Side-chain substitutions in a minibinder against an RNA polymerase alpha domain

The target was the C-terminal domain of the RNA polymerase alpha chain from Paenibacillus.

Target sequence: MSEHTIIPLTISHSLIAAEWDSERNKKLTPDDVHAASHRRAWWVCQYGHVEFNPVRIRVRDIGCAACKSARWKKEMAERIKLRHELEGTFKDLEYHPEMSLKEIFKVTTPMEGSLDDLINKKVEARIYNCLLRARLDTVDEILELNYEELCRVRNLGDLSIRRLYEVLKDYASKNADSLSSES

Starting minibinder, 73 residues: MDELEGFEKEFKKNPDLAKNILADIKEELSKFKGDEEAERLYKQMLKAVKSNDPKKLFEAMNLLEKLLELREQ

The site on the target combined aromatic and basic side chains. Its strands carried R40, W42, V50, F52 and P54, its helices R24, R56, I57, R60 and R71, and its loops K26, H38 and R39. The binder faced this surface with helices 1, 2 and 4. All structures and binding outcomes described here came from computation, not from experiment.

1. The first mutant carried E3P in helix 1, where the glutamate had rested against target K26 and formed a salt bridge with R39. It was predicted to underperform the starting design. No reliable binding pose emerged. Proline removes both the charge and a backbone hydrogen-bond donor, and either loss may have mattered.

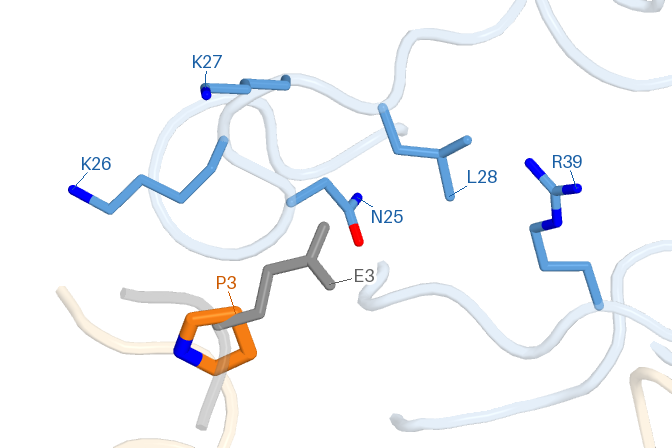
E3P beside target K26 and R39, with the old side chain gray, the new one orange and target residues blue. Dashes in these pictures mark polar contacts in a single prediction; only those that persist from model to model count as bonds in the text.

2. D24E lengthened a helix 2 aspartate that lay against target R40, P54 and I57 and paired with the charge of R40. In the model, binding was greatly enhanced, and this mutant became the best design so far. The glutamate kept the salt bridge and the contacts with P54 and I57. Binder E28 gained a salt bridge to target R60 and binder E10 reached target V50, although hydrogen bonds to target R40 and H38 were lost and binder K31 neared the like charge of R60. The extra methylene probably let the binder settle differently while still holding R40.

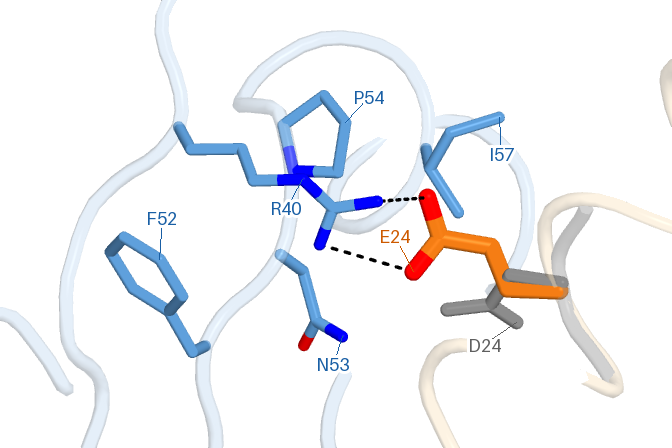
D24E with target R40, P54 and I57, the old binder laid onto the new pose.

3. With D24E in place, E69D shortened a helix 4 side chain that leaned on target H38. The predicted grip was loosened severely. The mutant could not be placed on the target with confidence, so lost reach was only a possible explanation.

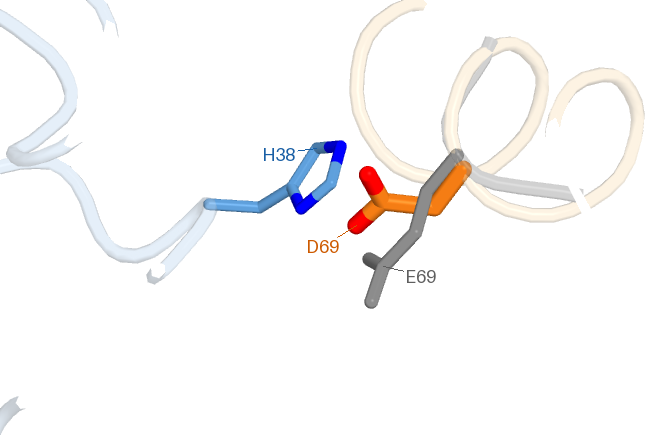
E69D near target H38, the mutant laid onto the earlier design's pose.

4. D2E altered a helix 1 residue that by now had no stable contact with the target. No clear effect on affinity was predicted, and the substitution was dropped. The glutamate only grazed target K26, presumably too lightly to matter.

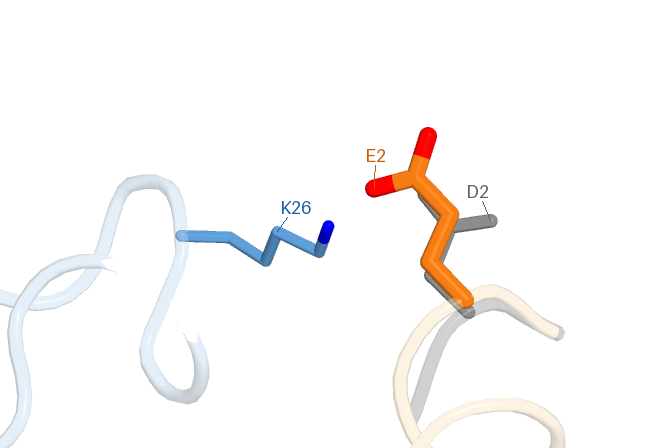
D2E beside target K26.

5. I21V trimmed a helix 2 isoleucine that lightly touched target R40 and F52. The mutant was computed to fall far short of the best design so far. Valine brushed the same residues, so the contacts did not explain the loss.

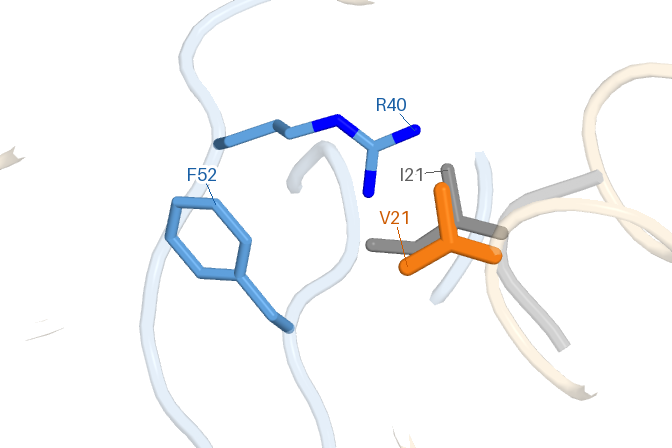
I21V with target R40 and F52.

6. E27D shortened a helix 2 acid that formed a salt bridge with target R60. Modelled binding appeared essentially unaffected, and E27 was retained. Aspartate made the same bridge, suggesting that the flexible arginine could accommodate either length.

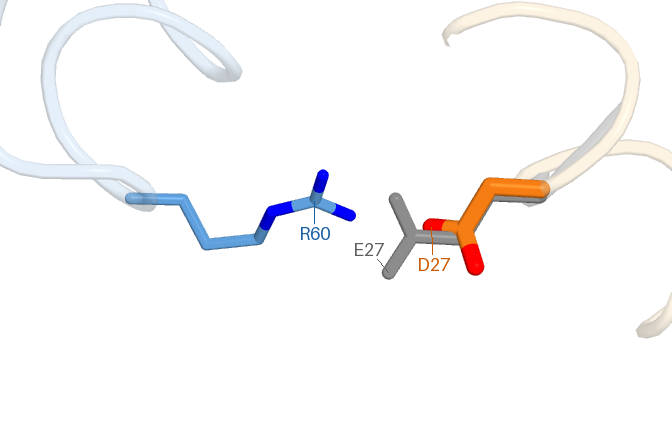
E27D beside target R60.

7. E65Y placed an aromatic ring in helix 4, where glutamate had lain against target R40 and paired with its charge. The predicted hold on the target weakened sharply. No dependable pose was found; the ring may have been too bulky for the space beside R40.

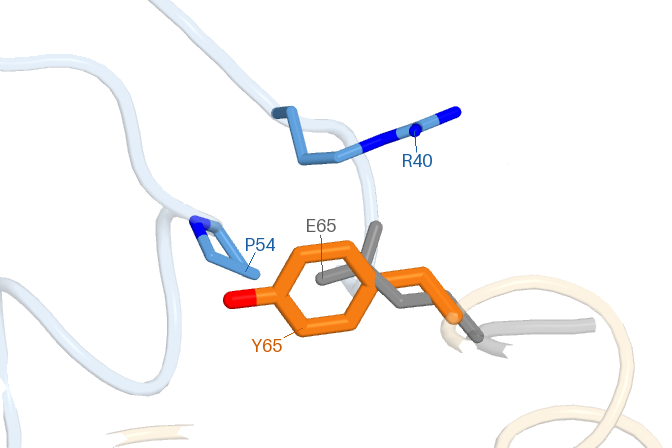
E65Y with target R40 and P54.

8. E10F replaced a helix 1 glutamate that formed a salt bridge with target R24 and contacted W42 and V50. The expected effect on affinity was strongly detrimental. The model gave no trustworthy arrangement of the complex. Phenylalanine might seem suited to those nonpolar neighbours, but it cannot supply a salt bridge, and its ring may also have fitted poorly.

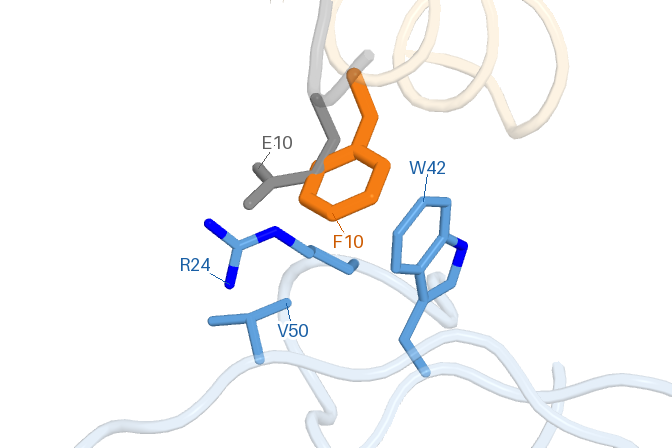
E10F with target R24, W42 and V50.

9. G6V added a side chain in helix 1, where glycine had scarcely reached target W42. The mutant was predicted to outperform the best design so far and took its place. Valine packed against target R24 and W42, while binder E10 exchanged its contact with target V50 for packing against R24. Valine probably filled unused space, and replacing a flexible glycine may also have steadied the helix.

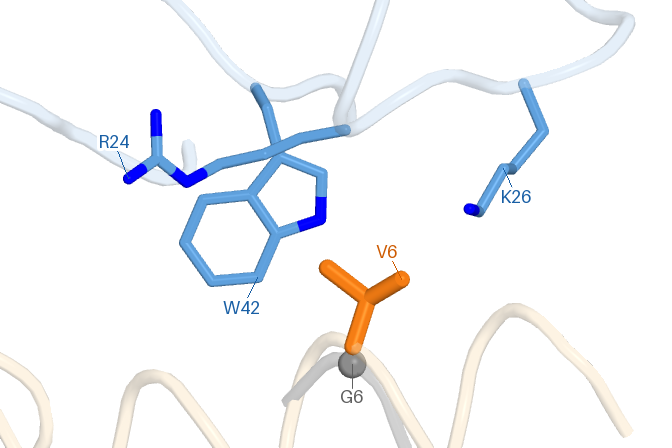
G6V with target R24, K26 and W42.

10. In the design carrying D24E and G6V, E65T removed the helix 4 acid that packed and paired with target R40. Binding appeared about the same in the model, and E65 stayed. Threonine formed a hydrogen bond to R40, suggesting that this particular salt bridge was dispensable.

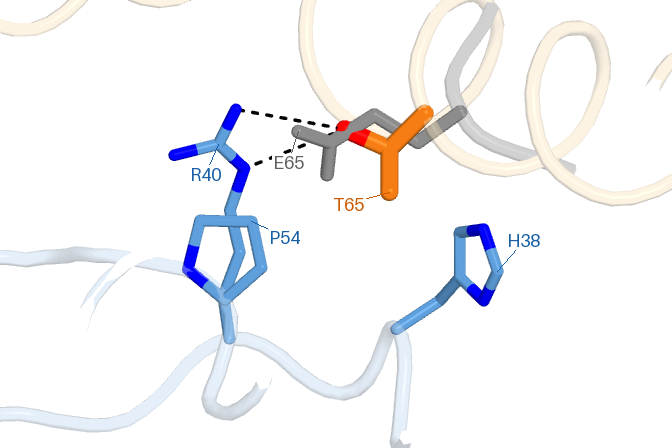
E65T with target H38, R40 and P54.

11. E28L put a nonpolar residue in helix 2, where glutamate had bridged target R56 and R60. The computed grip was loosened. Leucine made only glancing contact with R56, and binder K19 came near the like charge of target R71. Losing the salt bridges was the likely cause, since leucine offers arginine no countercharge.

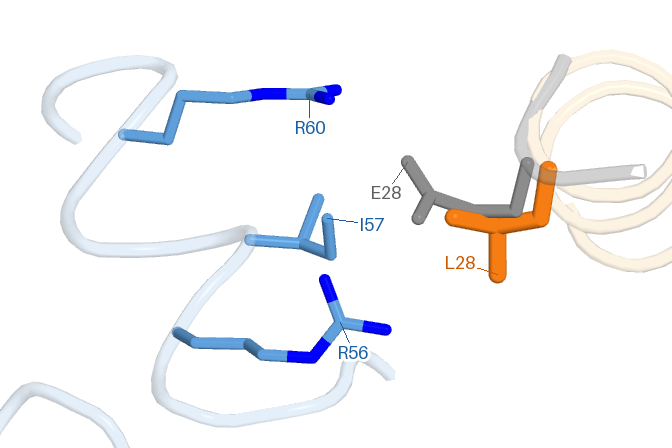
E28L with target R56, I57 and R60.

12. V6K exchanged the valine lying against target R24 and W42 for lysine. The predicted effect on affinity was detrimental. Lysine contacted R24 and hydrogen-bonded to its backbone but left W42, and binder E3 lost its salt bridge to target R39. A compact nonpolar group probably suited the tryptophan better than a long, positive one did.

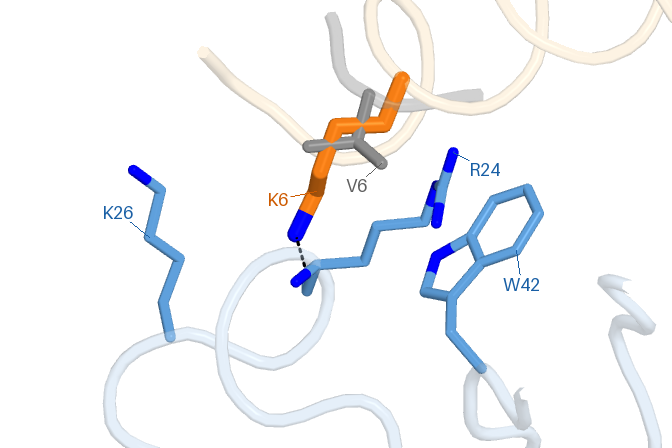
V6K with target R24, K26 and W42.

13. E65S put a small polar residue in place of the glutamate paired with target R40. The mutant was expected to perform like the best design so far and was not carried forward. Serine hardly touched R40, which suggested that the earlier tyrosine had suffered from its bulk more than from the missing charge.

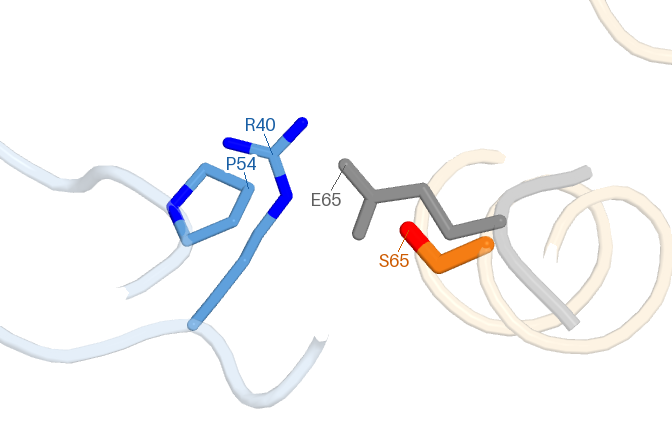
E65S with target R40 and P54.

14. I25Q introduced an amide in helix 2, where isoleucine had only skimmed target R40. Modelled binding was impaired. Glutamine hydrogen-bonded to R40, and contacts appeared elsewhere with target K26, H38 and F52, so the interface offered no evident explanation. The isoleucine may instead have supported the binder's own fold.

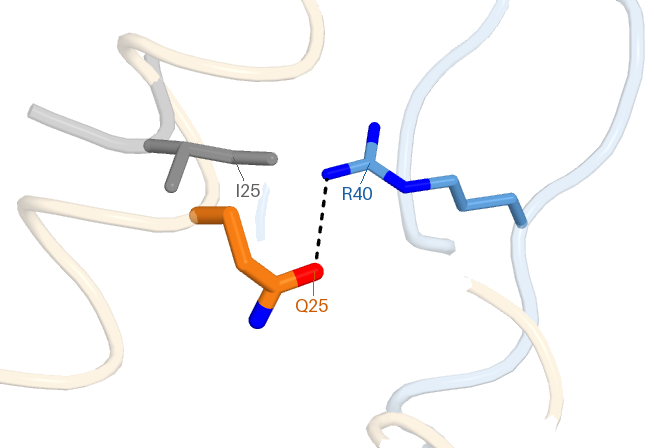
I25Q beside target R40.

15. F58R altered a helix 4 phenylalanine that rested on target F52. The binder's predicted grip slackened. Arginine still contacted F52, but binder E24 lost touch with target P54. An aromatic partner probably suited F52 better, and a positive charge may have been unwelcome on so basic a surface.

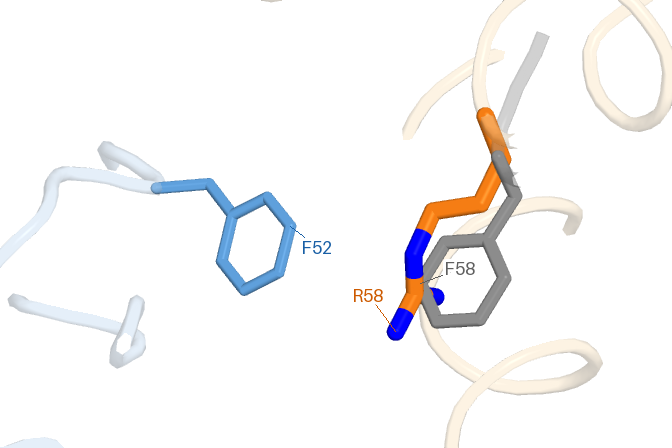
F58R beside target F52.

16. I21W enlarged the helix 2 isoleucine, which now packed against target R40. The computed effect on affinity was unfavorable. Tryptophan reached both R40 and target P54, while binder E24 lost its R40 salt bridge and P54 contact and replaced binder E28 as a partner of target R60. The large ring appeared to displace E24 from a favorable position.

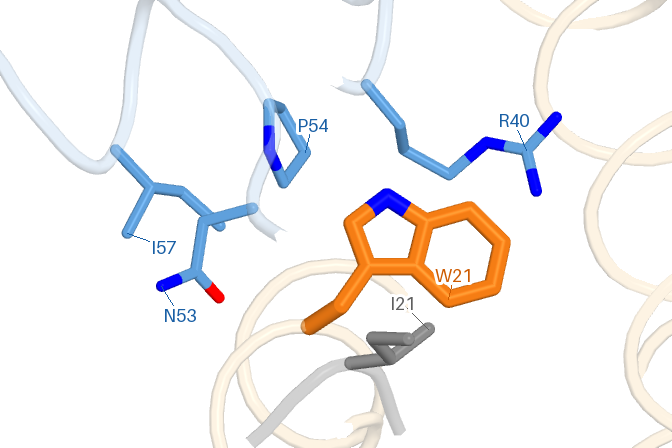
I21W with target R40, P54 and I57, the old binder laid onto the new pose.

17. E69Q neutralized the helix 4 glutamate lying against target H38. The mutant was predicted to roughly match the best design so far, which was kept. Glutamine preserved the contact, implying that charge mattered little there.

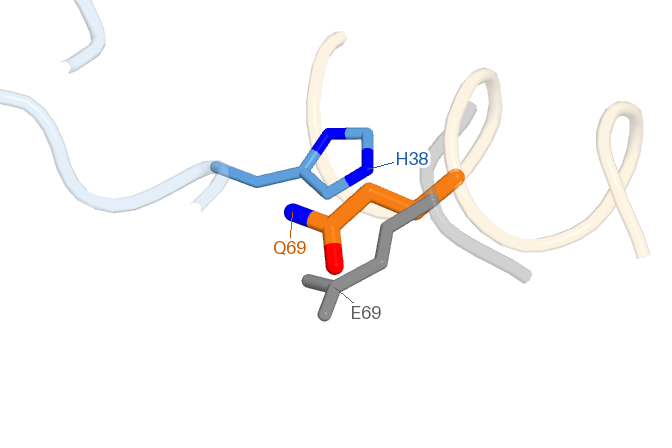
E69Q beside target H38.

18. E69D again shortened the glutamate next to target H38, this time with G6V present. In the model, binding was impaired. Aspartate contacted H38 and hydrogen-bonded to its backbone and to target S37, and helix 2 gained contacts with target R40 and F52. However, binder E24 left target P54, and binder E28 lost its bridge to target R60. The shorter side chain may have drawn the binder into a less favorable pose.

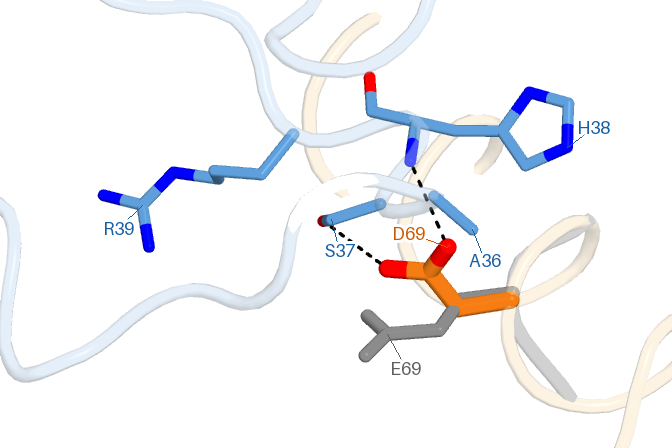
E69D with target S37, H38 and R39, the old binder laid onto the new pose.

The best design overall carried D24E and G6V. It was predicted to bind far better than the starting design, with moderate confidence in the modelled interface.

Final sequence: MDELEVFEKEFKKNPDLAKNILAEIKEELSKFKGDEEAERLYKQMLKAVKSNDPKKLFEAMNLLEKLLELREQ

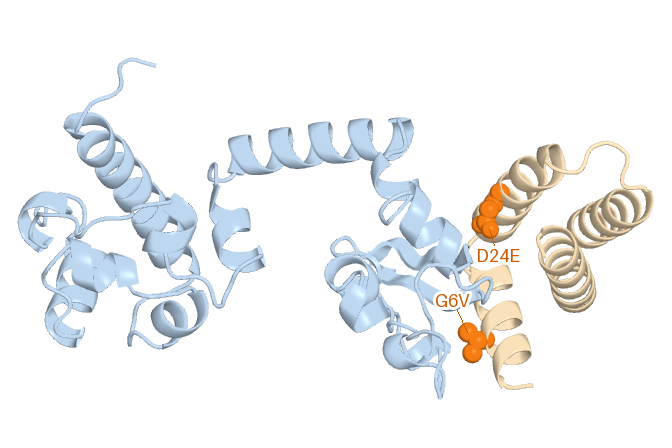
The final complex, with the target pale blue, the binder pale orange and the G6V and D24E side chains as orange spheres.

The predictions favored a binder that met the target's arginines with well-placed acids. On the binder, that meant glutamate rather than aspartate at position 24 for target R40, glutamate at 10 for R24, glutamate at 28 for R56 and R60, and either acid at 27 for R60. They also favored nonpolar cover for target W42 and F52, with valine at binder position 6 and phenylalanine at 58. Binder F7, L17 and M61 shared that surface but were never varied. Isoleucine was preferred to the alternatives tried at binder positions 21 and 25, position 65 accepted glutamate, threonine or serine, and position 69 appeared to need the length of glutamate or glutamine.

The binder substitutions to avoid, by these predictions, were proline at 3, positive charges at 6 and 58, leucine at 28, aspartate at 69, and bulky aromatic rings at 10, 21 and 65. An added hydrogen bond alone did not ensure better predicted binding.